# Fitting a minibinder to a DUF1476 protein

The surface this binder covers is mostly helical, with exposed phenylalanine, leucine, valine and methionine side chains among charged ones. It belongs to a DUF1476 domain-containing protein from Hyphomicrobiales.

Target sequence: MTTRETPDMLEQRERAAESGFVHERDVAFQAHARRDRMFGRWVGHLIGLSGAAADDYGRTLMLSNVEGGSDETLLAAVRTDLAKHGVFGVRATEERLQRKLERLGALADAHLRG

Starting binder, 68 residues: SSEYRERARALLAEIRARGATEESMKEFIRLAMRARGLPVNELVVRRMLFELDPSYDSADAIPGFNLN

A model of the two together, with the target as the first chain:
């Protein structure tokens, strides 16, 4: 049973709930994008980039995936780039890539939440 | 939705072909939010623009190497 609140108090509670839900989805969107950028920078170093060039690779990868790409699409693009630059074996295993992506996801989420 | 994703992809292709401006990058982020079913939040758009891509000009990017 809902409480007998004034119309203003009910409206305030509804806005608070909607704001909390929107905030969580906004944080998730930003965390996912930041994860992808950091992952791309790390991959950039594997293929021989550094500094601004590695940062640019990360931003490019993030932008390619932000509109709704999956983790699998992201990883496929990275594996293609690693192969093109001769990065094979233990440095580029699916397990290593997935583990790094997971770790960076946790880091990005923690950073955005404070 | 698939319409917003298609529009976002088309805009990204234009950005890659002709370079980014602040406004074209903002519009791309707006389309990406809508494609994911999010209401557009201009504060988030600005944060995405600055925190995740502080350089709107890709003149410092290594040509061909950073293209997808």
């Amino acid at each position: 049973m809902t409480t007998r609140e004034t119309p203003d108090m009910l409206e305030q509670r509804e806005r608070a709930a909607e704001s909390g839900f929107v905030h969580e989805r906004d944080v998730a969107f930003q965390a996912h994008a930041r994860r992808d950028r950091m992952f791309g920078r790390w991959v950039g170093h594997l293929i021989g980039l550094s500094g601004a060039a590695a940062d640019d690779y990360g931003r490019t990868l993030m932008l390619s995936n932000v509109e709704g790409g999956s983790d699998e699409t992201l990883l496929a693009a990275v594996r293609t780039d690693l192969a093109k630059h001769g990065v094979f074996g233990v440095r580029a295993t699916e397990e290593r890539l997935q583990r790094k992506l997971e770790r960076l996801g946790a880091l990005a989420d923690a950073h955005l939440r404070g | 939705s698939s319409e917003y994703r298609e529009r976002a992809r088309a805009l990204l292709a234009e950005i890659r072909a002709r370079g980014a401006t602040e406004e074209s990058m903002k519009e791309f982020i707006r389309l990406a939010m809508r494609a994911r079913g999010l209401p557009v939040n201009e504060l988030v758009v600005r944060r995405m623009l600055f925190e995740l891509d502080p350089s709107y000009d890709s003149a410092d990017a290594i040509p061909g190497f950073n293209l997808n």

The binder's first two helices lay against the target's Leu63, Val66 and Glu67, while its third covered the target's Asp26 to Arg37. Nothing was measured in a lab: structures and outcomes alike were computed. Each mutant was built on the running best and compared with it. Residues are the binder's unless assigned to the target.

## Asparagine, phenylalanine and isoleucine in place of Arg9, Leu12 and Arg16

Compared with the running best, this mutant showed a large loss of predicted affinity. Phe12 still touched the target's Leu63, but Arg9's salt bridge to target Glu67 and Arg16's hydrogen bond to target Ser64 disappeared, a plausible cost.

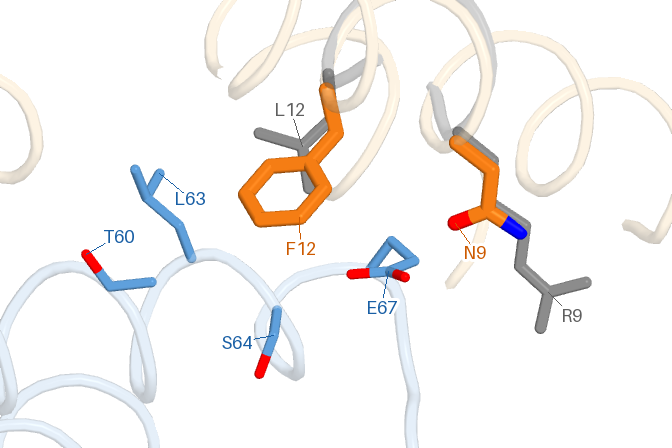
Phenylalanine for Leu12 and asparagine for Arg9 near target Leu63, Ser64 and Glu67, with old side chains gray, new ones orange and target residues blue. Dashes in these pictures mark polar contacts in a single prediction; the discussion ignores those that don't recur across predictions.

## Histidine in place of Met48

The model indicated severely impaired binding. Met48, on the third helix, had rested against the target's Phe29, Gln30 and Ala33. The mutant could not be placed reliably, suggesting that a rigid, polar ring replaces this flexible, greasy chain poorly.

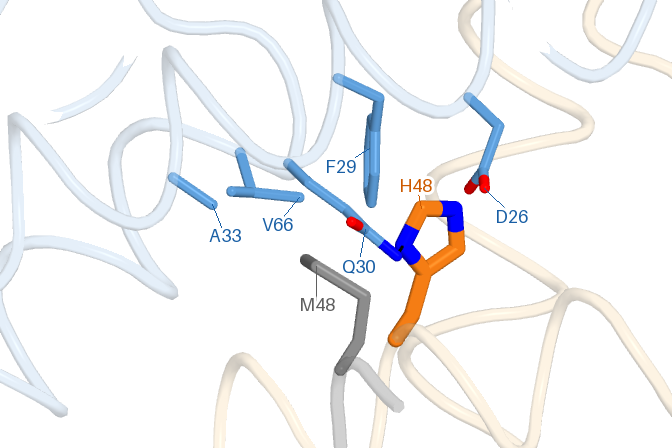
Histidine for Met48 beside target Phe29, Gln30 and Ala33.

## Tyrosine, lysine and isoleucine in place of Phe28, Glu51 and Leu52

This mutant was predicted to bind far less strongly, and its position was uncertain. Lys51 put a positive charge where glutamate had paired with the target's Arg34, but two hydrophobic contact residues changed too, so the blame cannot be assigned.

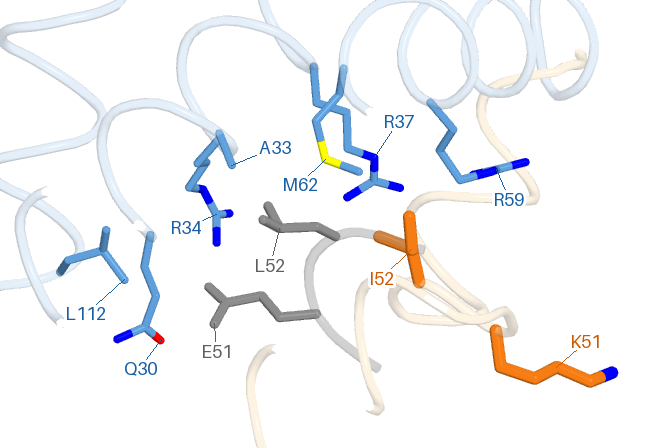
Lysine for Glu51 and isoleucine for Leu52, overlaid on the earlier pose near target Arg34, Arg37 and Met62.

## Arginine, aspartate and glutamate in place of Met48, Glu51 and Asp53

Predicted affinity was badly compromised. Arg48 and Glu53 formed new salt bridges, but the binder shifted, bringing Asp51 near the like-charged target Asp26 and breaking the first helix's polar links to target Ser64 and Glu67.

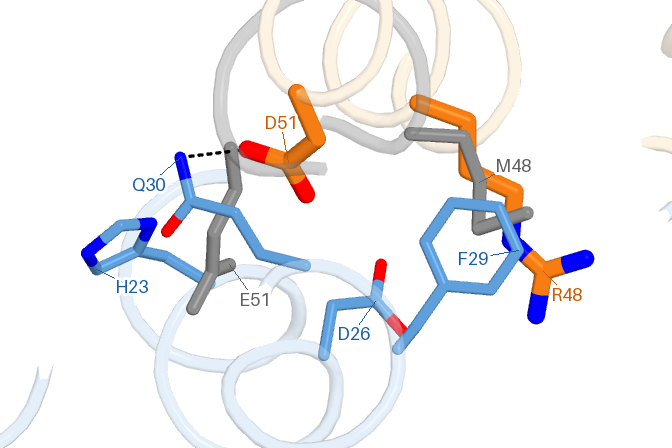
Arginine for Met48 and aspartate for Glu51 near target Asp26, Phe29 and Gln30, with the old binder overlaid on the new pose.

## Valine in place of Arg16 and Ala32, alanine in place of Gly37

This form was expected to grip much less tightly, and no dependable complex emerged. Val16 could not repeat arginine's hydrogen bond to target Ser64, and Val32 may have crowded target Val66 and Glu67. No substitution's effect was isolated.

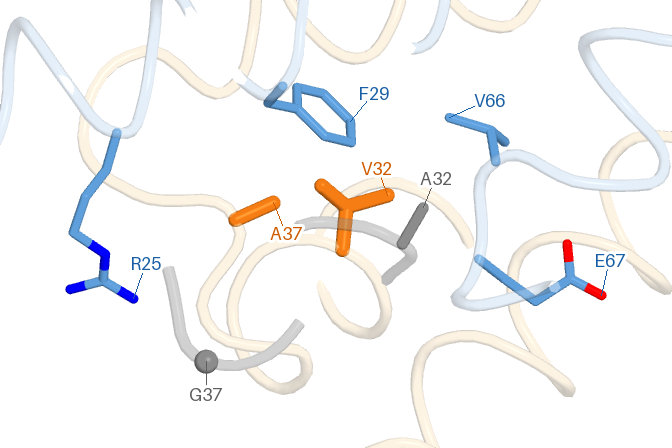
Valine for Ala32 and alanine for Gly37, overlaid on the earlier pose near target Arg25, Val66 and Glu67.

## Glutamine, leucine and aspartate in place of Met48, Ala61 and Asn66

Computed affinity fell far below the running best. Leu61, in the binder's tail, reached the target's Met38 and Arg41, but polar Gln48 kept only target Phe29 among methionine's partners. The lost packing may have outweighed the gain.

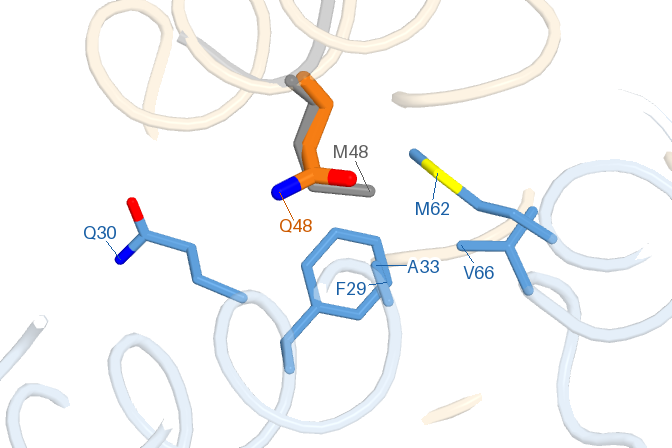
Glutamine for Met48 near target Phe29, Gln30 and Ala33.

## Threonine, arginine and glutamate in place of Arg36, Met48 and Tyr56

The prediction was greatly impaired binding, without a trustworthy pose. Arg36 had lain against the target's Phe29 and hydrogen-bonded to the backbone of target Asn65 and Val66. Threonine probably could not span that distance, though losing Met48 may also have mattered.

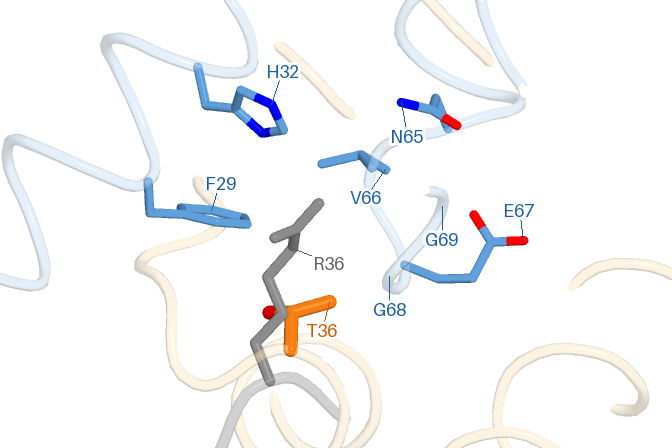
Threonine for Arg36, overlaid on the earlier pose near target Phe29, Asn65 and Val66.

## Aspartate, valine and histidine in place of Leu38, Met48 and Asn66

Modelled binding was far weaker. In a shifted pose, Asp38 lost leucine's contact with the target's Phe29, and Val48 no longer reached target Gln30 or Ala33. Greasiness without length may be insufficient at position 48.

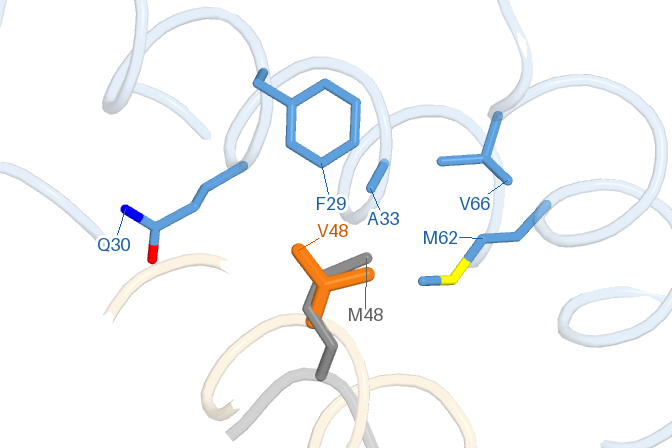
Valine for Met48 near target Phe29, Gln30 and Ala33.

## Methionine in place of Glu51

Predicted affinity improved, and this mutant became the running best. The salt bridge to target Arg34 vanished, but with a shift in pose Met51 lay against both that arginine and target Met62, keeping its backbone hydrogen bond to target Arg37. Nonpolar packing apparently offered more than the charge pair.

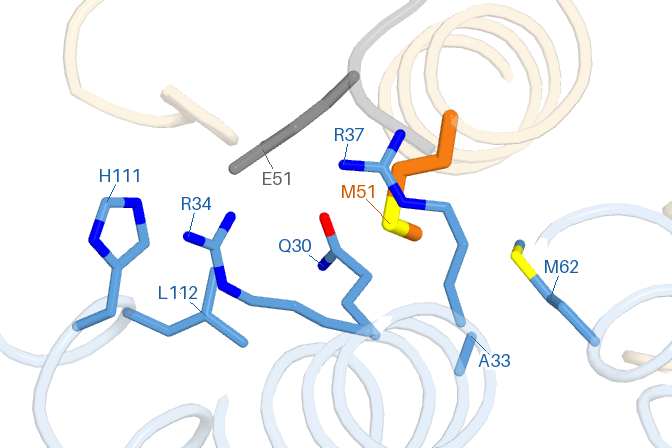
Methionine for Glu51 among target Arg34, Arg37 and Met62.

## Aspartate in place of Leu67

This form was expected to grip about as tightly, and was not kept. Leu67, in the tail, had no stable partner, and aspartate only grazed the target's Lys100 and Arg103. Gains elsewhere may have offset Met51's lost contact with target Met62.

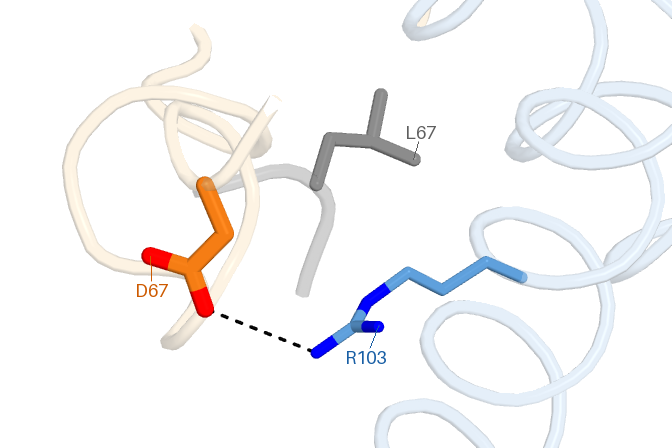
Aspartate for Leu67 near target Arg103, with the old binder overlaid on the new pose.

## Methionine, histidine and glutamate in place of Leu12, Leu38 and Leu67

Against the running best, this mutant lost predicted affinity. Glu67 formed a salt bridge with target Arg103 and His38 retained leucine's partners, but Met12 scarcely reached target Leu63, one possible reason for the decline.

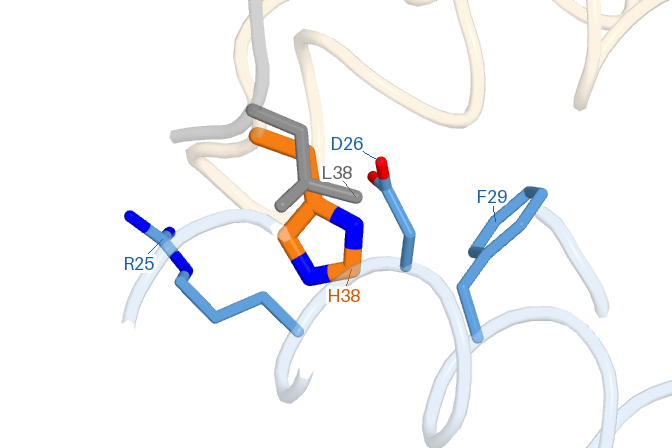
Histidine for Leu38 beside target Arg25, Asp26 and Phe29.

## Tyrosine in place of Gly37

The model pointed to severely impaired binding and gave no reliable placement. Gly37, in the loop after the second helix, had hydrogen-bonded through its backbone to target Arg25. A large ring probably did not suit this turn.

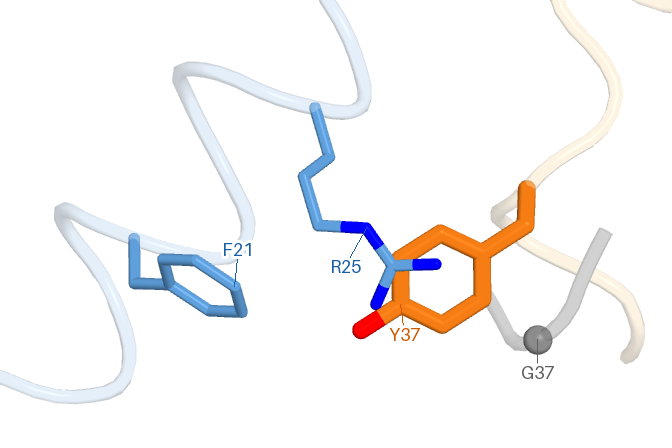
Tyrosine for Gly37, overlaid on the earlier pose near target Phe21 and Arg25.

## Alanine, methionine and tyrosine in place of Leu12, Phe65 and Leu67

This mutant was predicted to bind less strongly. The altered tail found the target's Arg41, Trp42 and His45, but little Ala12 all but lost target Leu63. Again, tail contacts did not seem to compensate.

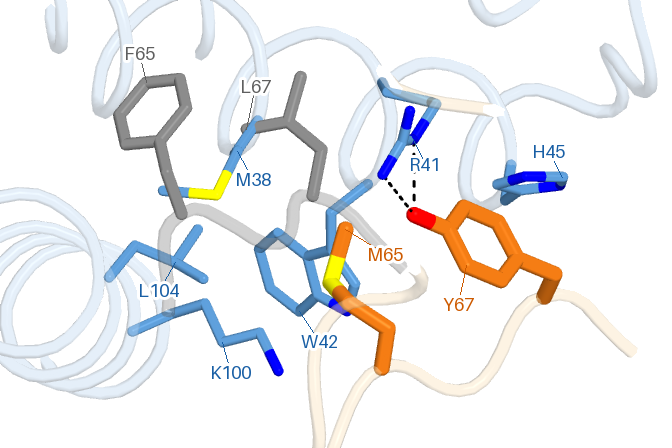
Methionine for Phe65 and tyrosine for Leu67 near target Arg41, Trp42 and His45, with the old binder overlaid on the new pose.

## Arginine, histidine and methionine in place of Ala10, Leu12 and Leu67

Computed affinity improved, and all three substitutions entered the running best. His12 kept contact with target Leu63 and added a hydrogen bond to target Glu67, which also paired with Arg16 in the shifted pose. Met67 settled against target His45 and Leu46, while Arg10 found no lasting partner. Their individual contributions remained unknown.

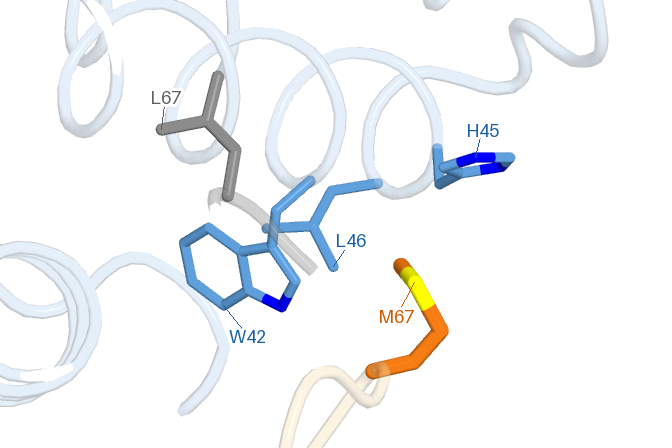
Methionine for Leu67 near target Trp42, His45 and Leu46, with the old binder overlaid on the new pose.

## Alanine, threonine and glutamine in place of Gly37, Val44 and Asn68

This form was expected to grip more tightly and became the running best. Thr44, similar in shape to valine, preserved packing against the target's Asp26, Phe29 and Gln30 while hydrogen-bonding to the aspartate and glutamine. That is a plausible but unisolated explanation. Ala37 only brushed target Arg25, and Gln68 lost a backbone bond to target Arg103.

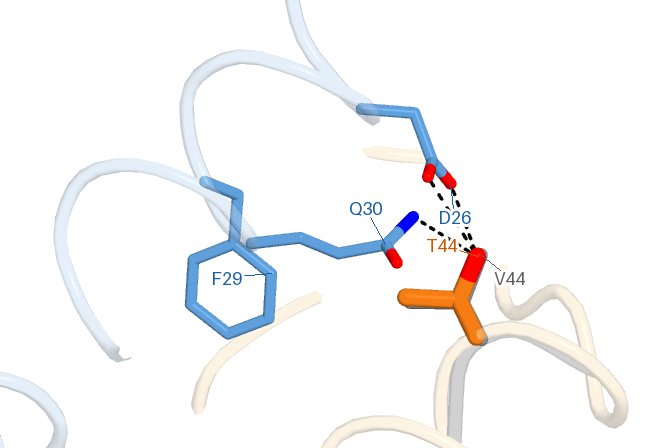
Threonine for Val44 beside target Asp26, Phe29 and Gln30.

## Glutamate in place of Thr44

Predicted affinity dropped far below the running best. Glu44 still hydrogen-bonded to target Gln30, but lost threonine's packing and brought negative charge close to target Asp26. Repulsion likely contributed, and the binder shifted.

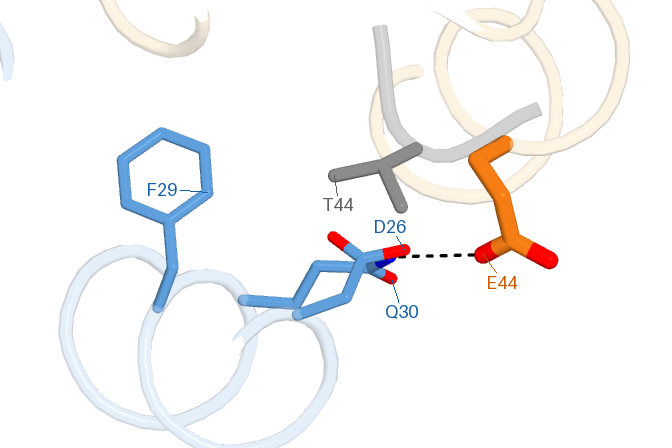
Glutamate for Thr44 near target Asp26, Phe29 and Gln30.

## Tryptophan, phenylalanine and isoleucine in place of Phe28, Asn41 and Leu52

Modelled binding was greatly impaired, with no settled pose. Phe28 had fitted against the target's Leu63, Val66 and Glu67, and Leu52 against target Arg59, Met62 and Leu63. Extra bulk or altered branching may have spoiled either fit.

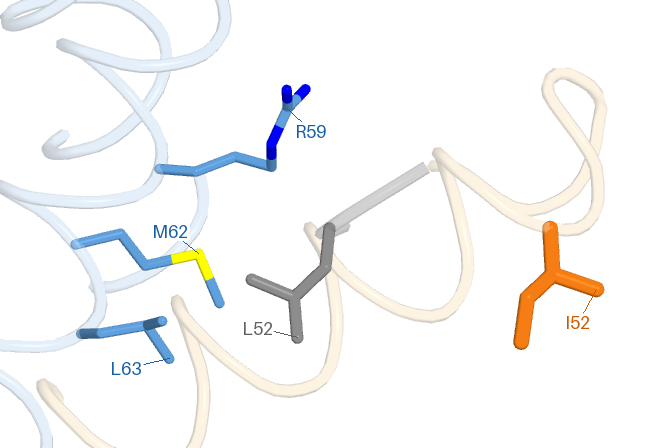
Isoleucine for Leu52, overlaid on the earlier pose near target Arg59, Met62 and Leu63.

## Tryptophan in place of Ala37 and Met51, tyrosine in place of Leu52

This mutant was predicted to bind far less strongly. It adopted a different pose, with Trp37 against target Glu67 and the other two rings hardly touching the target. The original arrangement probably lacked room for them.

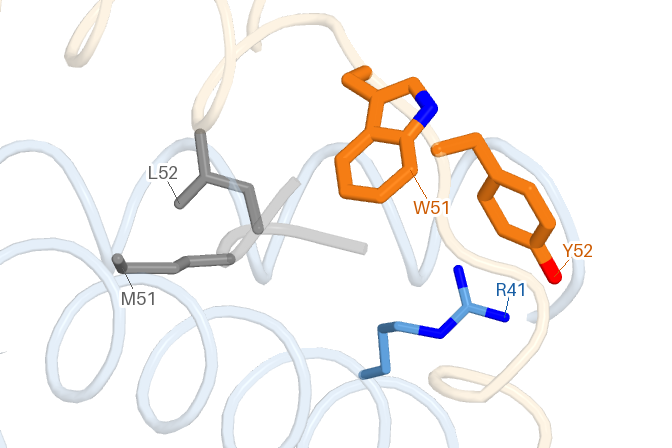
Tryptophan for Met51 and tyrosine for Leu52 with target Arg41, the old binder overlaid on the new pose.

## Phenylalanine in place of Leu38

Computed affinity was badly compromised, and placement became uncertain. Leu38 had nestled against the target's Arg25, Asp26 and Phe29. Phenylalanine is also hydrophobic, so size or shape was the likelier problem.

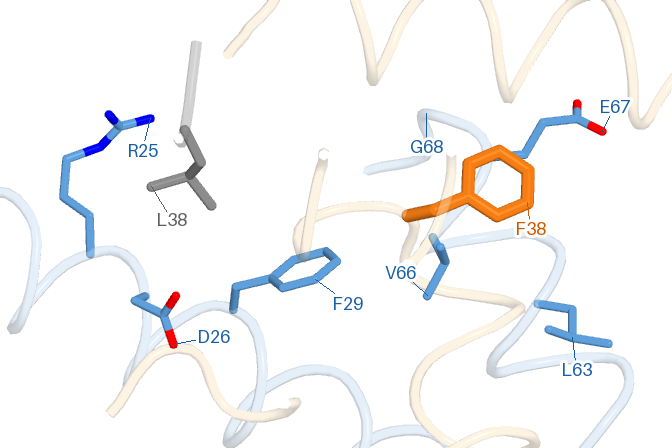
Phenylalanine for Leu38, overlaid on the earlier pose near target Arg25, Asp26 and Phe29.

## The final design

The best design carried Arg10, His12, Ala37, Thr44, Met51, Met67 and Gln68. It had a confidently modelled interface and was predicted to bind far better than the start.

Final sequence: SSEYRERARRLHAEIRARGATEESMKEFIRLAMRARALPVNELTVRRMLFMLDPSYDSADAIPGFNMQ

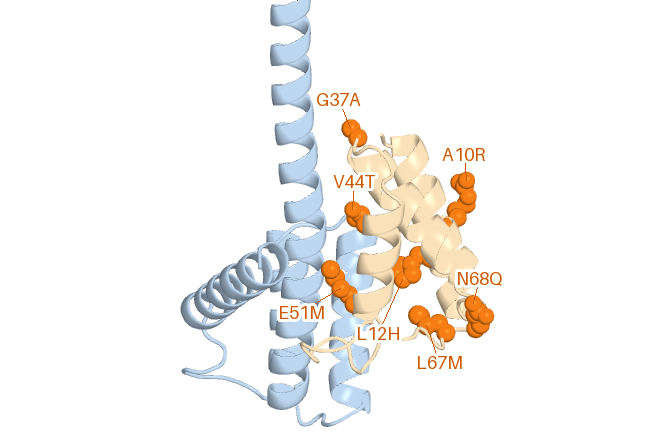
The final complex, with the target pale blue, the binder pale orange and substituted side chains as orange spheres.

## What this target wants

The predictions favored closely fitted nonpolar side chains: Leu38 and Met48 around the target's Phe29, Met51 and Leu52 against its Met62, and Phe28 against its Leu63 and Val66. Single substitutions supported positions 38, 48 and 51. Positions 28 and 52 changed only in groups.

Around that core, they favored hydrogen-bond donors: small, neutral Thr44 beside target Asp26 and Gln30, His12 and Arg16 facing target Glu67, and long Arg36 reaching the target's backbone. This evidence came largely from combined substitutions.

They argued against bulky aromatics at positions 37 and 38, negative charge at 44, and replacing Met48. New salt bridges or tail contacts were not, in themselves, a dependable sign of better predicted binding.